Scientist: The target is a NinX family protein, a phage protein from Serratia, and the sequence may be just one domain of it. The binder is an antibody Fv, a VH paired with a VL.
Target sequence: MVINTKCLAGKALNWAVAKALDIDMFINPFNEVMEKQPEHGPVRFEPSTNWGQCGPLIEQFEISLQPPTTRHLNFGRGRGRWEKIEHWTAIVPIQHTNQNDLKSIGELEIPNIGRATGPTPLIAICRAVVDAKLGESVTAPNDLLEAWWASVFNNGDIE
Starting VH and VL: VH: EVQLVESGGGLVQPGGSLRLSCAASGFTVKKRAIHWVRQAPGKGLEWVASISARYIVPSYADSVKGRFTISADTSKNTAYLQMNSLRAEDTAVYYCARMHVGGYSYSGSESYSDYWGQGTLVTVSS VL: DIQMTQSPSSLSASVGDRVTITCRASQSVRNYLAWYQQKPGKAPKLLIYSASNLASGVPSRFSGSRSGTDFTLTISSLQPEDFATYYCQQKRFPPITFGQGTKVEIK

Modelled complex:
Amino acid sequence: MVINTKCLAGKALNWAVAKALDIDMFINPFNEVMEKQPEHGPVRFEPSTNWGQCGPLIEQFEISLQPPTTRHLNFGRGRGRWEKIEHWTAIVPIQHTNQNDLKSIGELEIPNIGRATGPTPLIAICRAVVDAKLGESVTAPNDLLEAWWASVFNNGDIE
Amino acid sequence: EVQLVESGGGLVQPGGSLRLSCAASGFTVKKRAIHWVRQAPGKGLEWVASISARYIVPSYADSVKGRFTISADTSKNTAYLQMNSLRAEDTAVYYCARMHVGGYSYSGSESYSDYWGQGTLVTVSS
Amino acid sequence: DIQMTQSPSSLSASVGDRVTITCRASQSVRNYLAWYQQKPGKAPKLLIYSASNLASGVPSRFSGSRSGTDFTLTISSLQPEDFATYYCQQKRFPPITFGQGTKVEIK
């Protein structure tokens, strides 16, 4: 089943990040992504909620992170309106590697631009990394799709 | 008390547009997803769209994808269904609802319940 | 998409009768199935969630059961207020899908 990358959350998002980073991992019976360790037992891989795992991605992918804000939309000639952005935005920029004329010996493959929004900076960063590495959608295992659907649309909280 | 109230239905010509509203009270739309379900006259129930404002995630039935847009305004505690390029087969009573989907993990919670509005009629006719 | 095939499409029964309505999923929905009752001009009312659990305020004469992909709603002793249309609904995956409905009429 296909999930739009910009809609990933929870365990499905953590899994997609592990796929994007080519992490040596498995999924345990609780649908948690477990990263294998050379000299330790496996550890939970949950960058969408763990700053220790998410933070290094900012430097690795040179992420531009934009907080919720108010911006002016300019339609020209004194026309405009203010817009409130109520989400985080994360951008993985295109890396310029070697863009000479047509006589260049070769070109390095240019990674895709990744861009996503999210309710937290971690979710936005993780979605943007998945977008950059895996594109607009991912094919998730049925158990992760089921977990994604329930977590996103139940909210899970009892007030 | 949890309540949902739909509004915005009416008569519209094919190709026209309408925006439905689902005003919520007794809970916040930021914390609970809102679902739209429609029922054509004399027919069964059909899911249309869902919105999770918490995660900024919409979901659509194939029959409306590209024509309908679901959204939420958390400051007004209201969900919206923008319906464009309307067709005769979109004629229905439209309900908004709060319900559980997928795996239900019950942990000390109150009784399982869902909540539906009264419905608003949309008629698409030449 | 998961199709829900509901039978019968209609039935007639007398007060006091045992009524059984069935619903079959085209693939596994686990126990993520609900039963709704709907009366004319009203929104659907949840009767059964998770295949077999009674919703709040629902009389004990209603029950639900599951055998694989086959689901059953039973009304043990039909009452006059049970005259309605009944729908099953799977909630395992989007799209959410409903059975076509069973209209229960009193003889």
Where on the target does this antibody sit?

Colleague: Mostly on a helical stretch of the target, from Trp148 to Asn154, with acidic Asp143 and Glu146 on one side. Nearby strands and loops add Cys7, Ala9, His87, Gly118 and Pro119. VH covers the greasy part around Val152 and Phe153, while VL reaches the acids with Arg30 and Arg92. Residues are counted straight along each chain, not by an antibody scheme. Structures and binding effects alike are computed, not measured, and could be wrong.

Scientist: Start with VH p.Tyr55Gln, in CDR-H2. In what direction, if any, would it move binding to the target?

Colleague: Downward, and by a large margin, according to the predictions. In the starting design, Tyr55 lies against the target's Ala9, Ile123 and Val152, and its backbone hydrogen-bonds to Arg127. With Gln55 the modelling finds no placement it can trust. A likely reason is that glutamine is polar and has no aromatic ring to offer this greasy pocket. The starting design remains the running best.

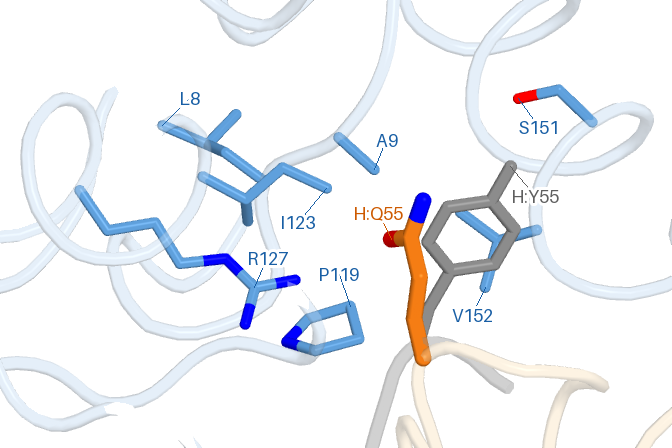
Close-up of VH p.Tyr55Gln laid onto the earlier pose, with the old side chain in gray, the new one in orange and target residues including Ala9, Ile123, Arg127 and Val152 in blue. Dashes in these pictures mark polar contacts in a single prediction; the text follows the consensus of the predictions, so the two can differ.

Scientist: Now a mutant with four edits: VH p.His35Ile + p.Arg54Tyr + p.Tyr55Glu and VL p.Phe93Val. Does binding survive them intact?

Colleague: No, it is predicted to weaken severely. Before the edits, His35 touches Phe153, Arg54 hydrogen-bonds to the backbone of Asn155, Tyr55 fills its greasy pocket, and VL Phe93 rests on Asn142, Leu145 and Glu146. Afterwards no reliable pose emerges, so no new contacts can be read. Glu55 puts a charge among nonpolar residues, which may well hurt, but the four edits can't be separated. The running best is unchanged.

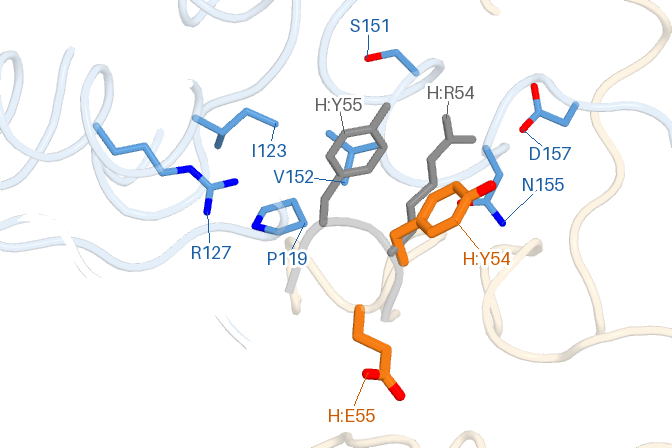
Close-up of VH p.Arg54Tyr + p.Tyr55Glu laid onto the earlier pose, with target residues including Ile123, Arg127, Val152 and Asn155.

Scientist: True or false: VL p.Lys91Arg, in CDR-L3, strengthens binding to the target.

Colleague: False; predicted binding is essentially unchanged. Residue 91 reaches the target through its backbone, which hydrogen-bonds to Trp149 with either side chain. Swapping one long, positively charged side chain for another probably matters little here. The edit is not carried forward.

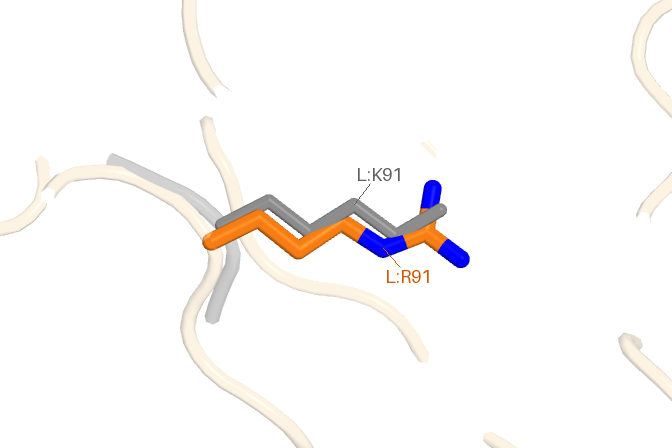
Close-up of VL p.Lys91Arg, with no target residue close enough to be drawn.

Scientist: Take VH p.Tyr55His + p.Ile56Phe + p.Ser59Asp + p.Gly102Tyr. Would that mutant be preferred over the running best for engaging the target?

Colleague: No, the running best is predicted to bind far better. There, Ile56 sits on His87, Gly118 and Pro119, Ser59 touches Phe153, and Gly102 only skims Trp149 and Ala150. The mutant gives no dependable pose. Asp59 would set a negative charge beside an aromatic ring, a plausible cost, though nothing isolates it from the other three edits. All four are dropped.

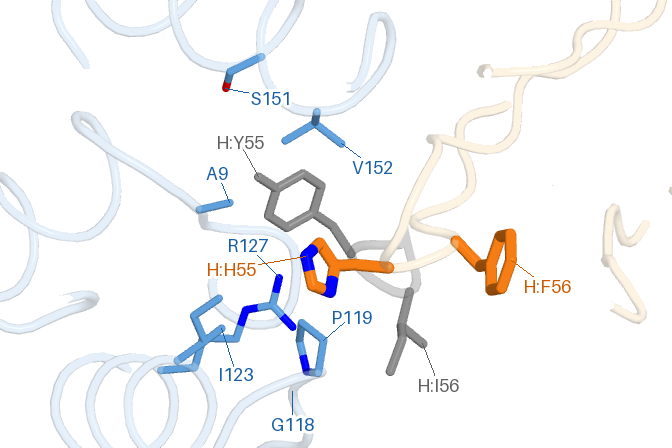
Close-up of VH p.Tyr55His + p.Ile56Phe laid onto the earlier pose, with target residues including Ala9, Gly118, Pro119, Ile123 and Val152.

Scientist: Characterise the effect of VH p.Arg54Lys + p.His100Ser + p.Val101Thr together with VL p.Arg30Gly.

Colleague: Unfavourable: binding is predicted to suffer, plainly though not drastically. Arg30 had salt bridges to Asp143 and Glu146, and Gly30 has no steady contact. Val101 had touched Trp149 and Phe153 while its backbone hydrogen-bonded to Asn154; Thr101 leans on Asn155 instead. Lys54 merely grazes Pro119, and Ser100 loses the light touch His100 had on Asn154. VL Lys91 gains a backbone hydrogen bond to Asn154, apparently too little to compensate. Removing a positive charge that faces two acids is a likely part of the loss, but the edits came together. The running best stays.

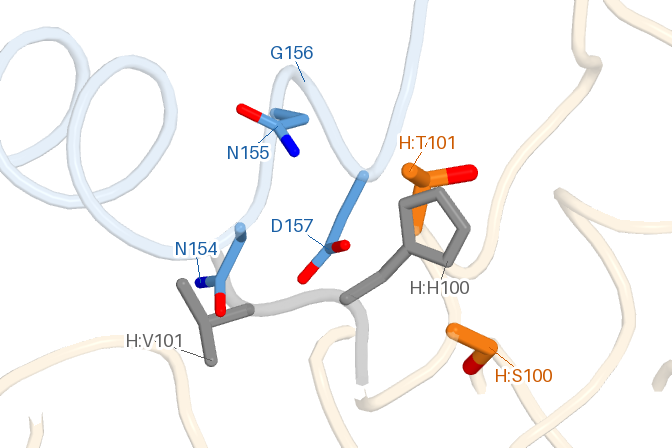
Close-up of VH p.His100Ser + p.Val101Thr, with the old binder laid onto the new pose and target residues Asn154, Asn155, Gly156 and Asp157.

Scientist: VH p.Ser52Phe, alone. In what direction would it move binding?

Colleague: Downward again, and the predicted drop is large. Ser52 is small, touches Val152 and Phe153, and its side chain hydrogen-bonds to the backbone of Val152. Phenylalanine is much bigger and can't make that bond, which probably explains why the model no longer settles on a pose. Ser52 is kept.

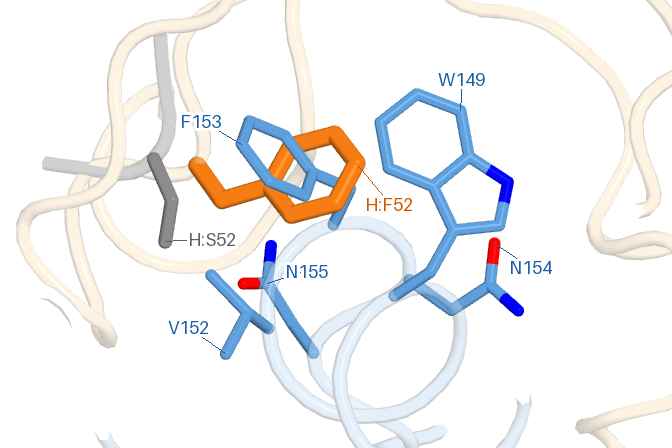
Close-up of VH p.Ser52Phe laid onto the earlier pose, with target residues including Trp149, Val152 and Phe153.

Scientist: Does binding survive VH p.Tyr55Phe + p.Val101Pro with VL p.Tyr32Met + p.Phe93Arg?

Colleague: No, the prediction is a severe loss, again without a credible pose. Besides the contacts already described for Tyr55, Val101 and Phe93, this mutant replaces VL Tyr32, which hydrogen-bonds to Glu146 and rests on it. Proline is rigid, so Pro101 may disturb a loop whose backbone was bonded to Asn154. That is only a suspicion, and this mutant doesn't show whether Phe55 would be tolerated by itself. Nothing is carried forward.

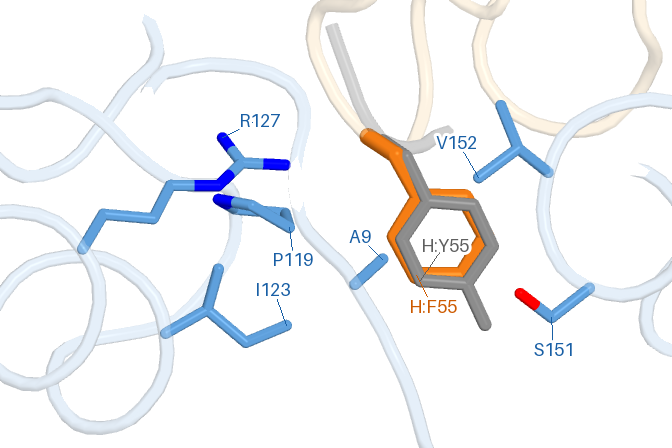
Close-up of VH p.Tyr55Phe, with target residues including Ala9, Pro119, Ile123, Arg127 and Val152.

Scientist: True or false: VH p.Val101Ile strengthens binding to the target.

Colleague: False; the predictions put it level with the running best. Ile101 still touches Trp149 and Phe153, and its backbone still bonds to Asn154. Elsewhere, Arg54 loses its hydrogen bond to the backbone of Asn155. Isoleucine is nonpolar like valine and only slightly larger, which fits the neutral result. Val101 stays.

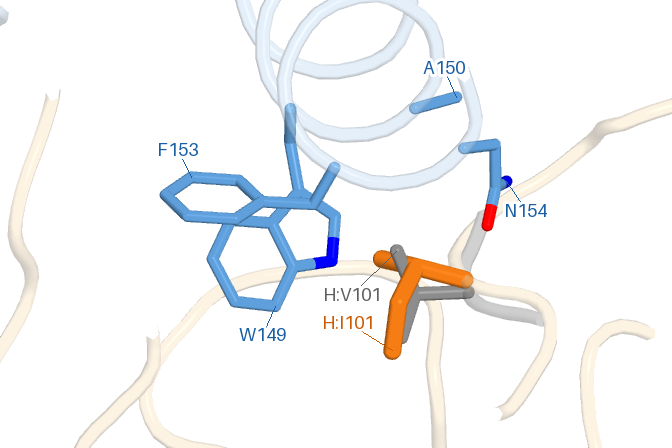
Close-up of VH p.Val101Ile, with target residues Trp149, Ala150, Phe153 and Asn154.

Scientist: And VL p.Tyr32Asn: would it be preferred over the running best?

Colleague: No; neither is predicted to bind better. Asn32 gives up Glu146, but its side chain hydrogen-bonds to the backbone of Asn155. The whole pose shifts: VH Val101 trades Trp149 for Asn154, VL Lys91 comes to rest on Asn155, and VH His35 and Arg54 lose their contacts with Phe153 and the Asn155 backbone. The gains and losses seem to offset one another. Tyr32 is retained.

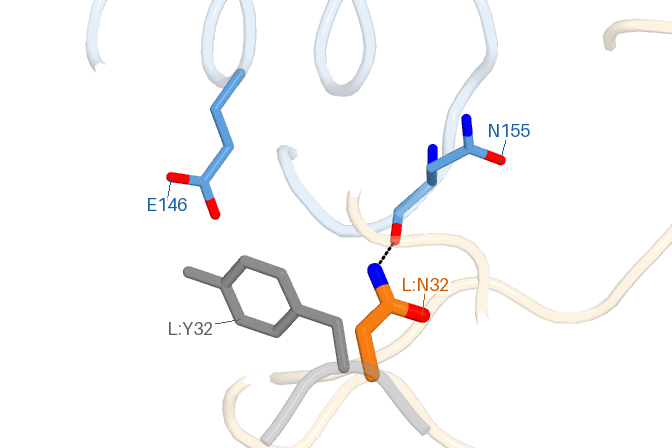
Close-up of VL p.Tyr32Asn, with target residues Glu146 and Asn155.

Scientist: Characterise VH p.Ile56Ser.

Colleague: Unfavourable: predicted binding gets plainly worse. Ile56 covers His87, Gly118 and Pro119, whereas Ser56 has no lasting contact with the target. A small polar side chain likely can't replace that nonpolar coverage. Ile56 remains.

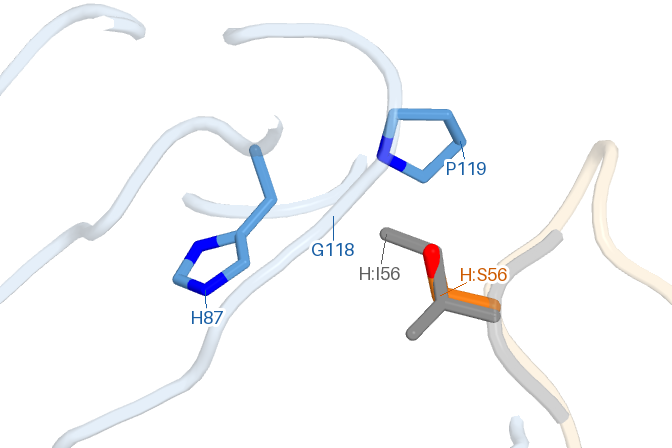
Close-up of VH p.Ile56Ser, with target residues His87, Gly118 and Pro119.

Scientist: VH p.Ser59Ile, at the far end of CDR-H2. Which way does binding move?

Colleague: Upward; the predictions favor it clearly. Ser59 touched only Phe153, while Ile59 reaches both Trp149 and Phe153. VL Arg92 also gains a backbone hydrogen bond to Trp149, though it no longer rests against Glu146, and VH His35 loses Phe153. The likely benefit is a larger nonpolar side chain against two aromatic residues. The running best now carries VH p.Ser59Ile.

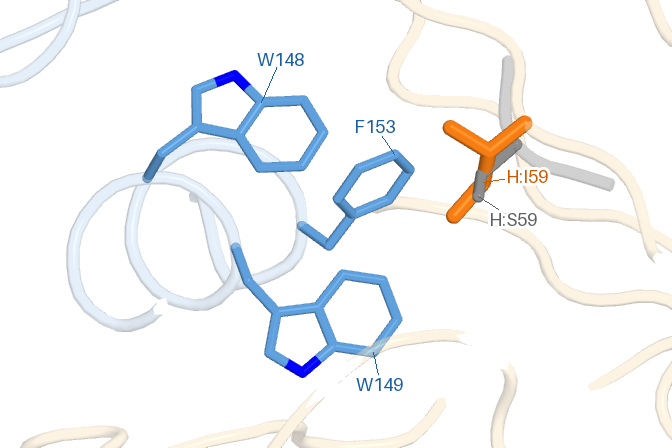
Close-up of VH p.Ser59Ile, with target residues Trp148, Trp149 and Phe153.

Scientist: On top of that, VH p.Ser52Ile + p.Val101Thr and VL p.Phe93Ile + p.Ile96Met. Does binding stay intact?

Colleague: No, it is expected to fall sharply, and the pose can't be trusted. Four contact residues change at once: Ser52 on Val152 and Phe153, Val101 on Trp149 and Phe153, and in VL Phe93 on Leu145 and Glu146 and Ile96 on Trp149. Ile52, like Phe52 earlier, can't supply the serine's side-chain hydrogen bond, which may contribute. The shares of the other edits are unknown. The running best keeps only p.Ser59Ile.

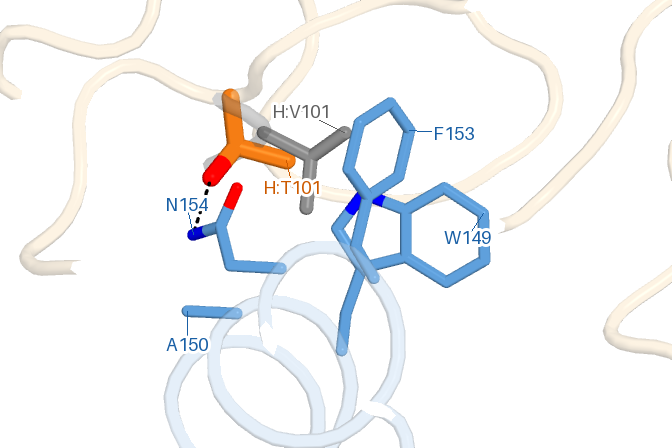
Close-up of VH p.Val101Thr, with target residues Trp149, Ala150, Phe153 and Asn154.

Scientist: True or false: VH p.Arg54His strengthens binding.

Colleague: True, predicted binding improves clearly. Yet His54's own contacts don't show why: Arg54 rested on Asn155, and His54 merely comes near Pro119. The changes are next door. Lys31 gains a backbone hydrogen bond to Asn155, Tyr55 swaps Ile123 for Pro119, Ile56 swaps Pro119 for Thr117, and Arg32 leaves Gly156. Perhaps the smaller side chain lets its neighbours resettle, but that is a guess. VH p.Arg54His joins p.Ser59Ile in the running best.

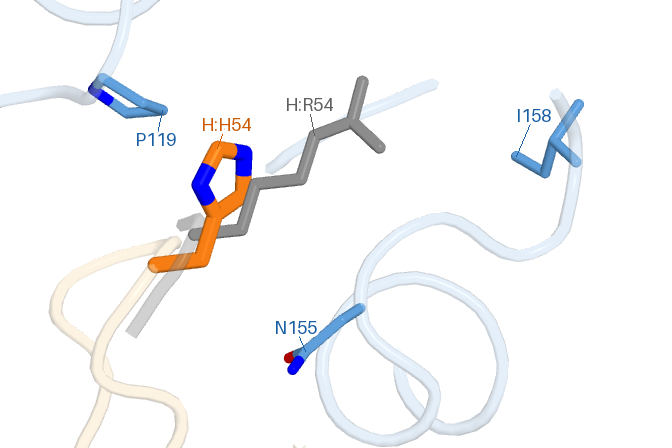
Close-up of VH p.Arg54His, with target residues Pro119, Asn155 and Ile158.

Scientist: Then VH p.Ile59Leu + p.His100Arg + p.Ser113Arg with VL p.Lys91Thr. Would this mutant be preferred over the running best?

Colleague: Yes, it is predicted to bind clearly better. In the running best's pose, Ile59 touches just Phe153; Leu59 reaches Trp148, Trp149 and Phe153. Arg100 passes close to Asn154 and Asp157 without a firm contact, Arg113 touches nothing steadily, and Thr91 keeps the backbone hydrogen bond to Trp149. His35 regains Phe153, while VL Tyr32 lets go of Glu146. Wider nonpolar contact from Leu59 is a reasonable explanation, but the four edits aren't separated. All four enter the running best, so position 59 is now leucine.

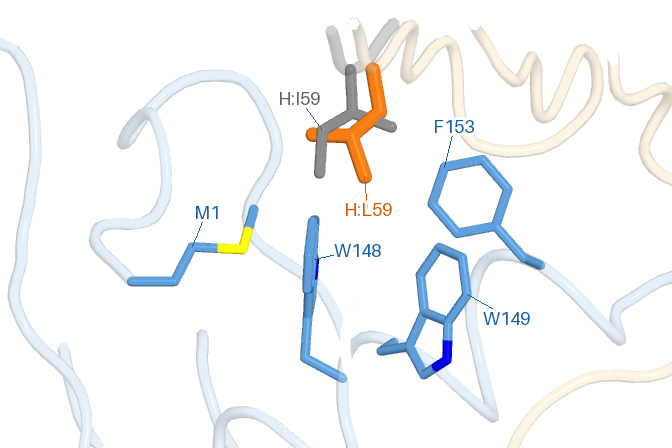
Close-up of VH p.Ile59Leu, with target residues Met1, Trp148, Trp149 and Phe153.

Scientist: Characterise VH p.Ser50Pro + p.Ile56Leu + p.Val101Pro + p.Gly102Arg.

Colleague: Strongly unfavourable, by prediction, even though Arg102 gains plenty: a salt bridge to Glu146, contact with Trp149, Ala150 and Phe153, and a backbone hydrogen bond to Asn154. Pro101 loses its firm hold on Trp149, Phe153 and Asn154, and Pro50 leaves Phe153 to skim Val152. Leu56 keeps His87 but trades Thr117 and Gly118 for Pro119. The pose shifts: Ala33 and Ser52 lose Phe153, and Tyr55 exchanges Val152 for Ser151. New backbone hydrogen bonds from Lys30 and His54 to Asn155 don't rescue it. Two rigid prolines may be to blame, though the edits can't be told apart. None is kept.

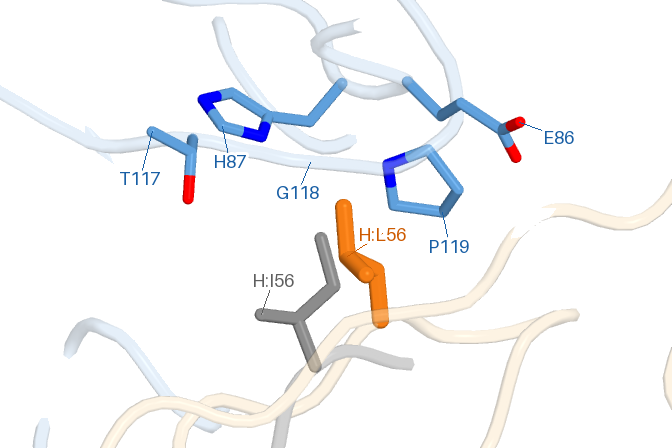
Close-up of VH p.Ile56Leu, with target residues Glu86, His87, Thr117, Gly118 and Pro119.

Scientist: VH p.Tyr104Asn, in CDR-H3. In what direction does it move binding?

Colleague: Neither; predicted binding stays about where it was. Tyr104 rests on Asn154 and Asp157 and hydrogen-bonds to Asp157, whereas Asn104 has no steady contact. The lost contacts would suggest a cost, so they don't explain the result; perhaps this edge of the interface contributes little. Tyr104 stays.

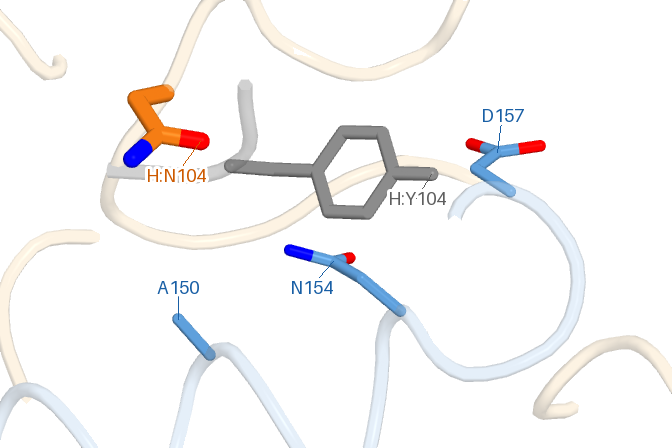
Close-up of VH p.Tyr104Asn, with target residues Ala150, Asn154 and Asp157.

Scientist: So which design is best overall, and what does it carry?

Colleague: The one with VH p.Arg54His + p.Ser59Leu + p.His100Arg + p.Ser113Arg and VL p.Lys91Thr. It is predicted to bind far better than the starting design.
Final VH and VL: VH: EVQLVESGGGLVQPGGSLRLSCAASGFTVKKRAIHWVRQAPGKGLEWVASISAHYIVPLYADSVKGRFTISADTSKNTAYLQMNSLRAEDTAVYYCARMRVGGYSYSGSESYRDYWGQGTLVTVSS VL: DIQMTQSPSSLSASVGDRVTITCRASQSVRNYLAWYQQKPGKAPKLLIYSASNLASGVPSRFSGSRSGTDFTLTISSLQPEDFATYYCQQTRFPPITFGQGTKVEIK

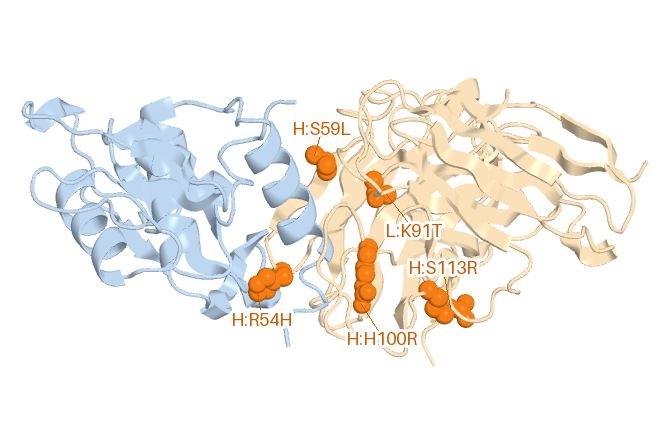
The whole final complex, with the target in pale blue, the binder in pale orange and the side chains that differ from the start as orange spheres.

Scientist: What does this target want from a binder?

Colleague: Above all, the predictions favor a well-fitted nonpolar surface over Trp148, Trp149, Val152 and Phe153. VH 59 is the clearest opportunity: isoleucine helps by itself, and leucine appears in a further improvement, while aspartate appears only in a failed group. VH 52 should stay a small serine that can hydrogen-bond to the Val152 backbone; phenylalanine alone is very costly. VH 55 favors tyrosine over glutamine, with other replacements tried only in groups. VH 56 needs nonpolar bulk, since serine loses ground; whether leucine or phenylalanine could serve is unresolved.

At VH 101, valine and isoleucine look equivalent. Threonine and proline each appear twice in losing groups, so they are risky rather than proven bad. Histidine beats arginine at VH 54, for reasons the contacts leave unclear.

On the VL side, positive charge suits Asp143 and Glu146. Arg30 and Arg92 supply it, though Arg30 was lost only alongside other edits and Arg92 was never changed. Phe93 and Ile96 add nonpolar contact, but they too were changed only in groups. VL 91 works through its backbone, so its side chain looks flexible, and VL 32 and VH 104 each accept asparagine in the backgrounds tried. What to avoid is polar or charged side chains in the greasy centre, bulk at VH 52, and judging an edit by one new contact: Arg102 gained a salt bridge in a mutant that still fared far worse.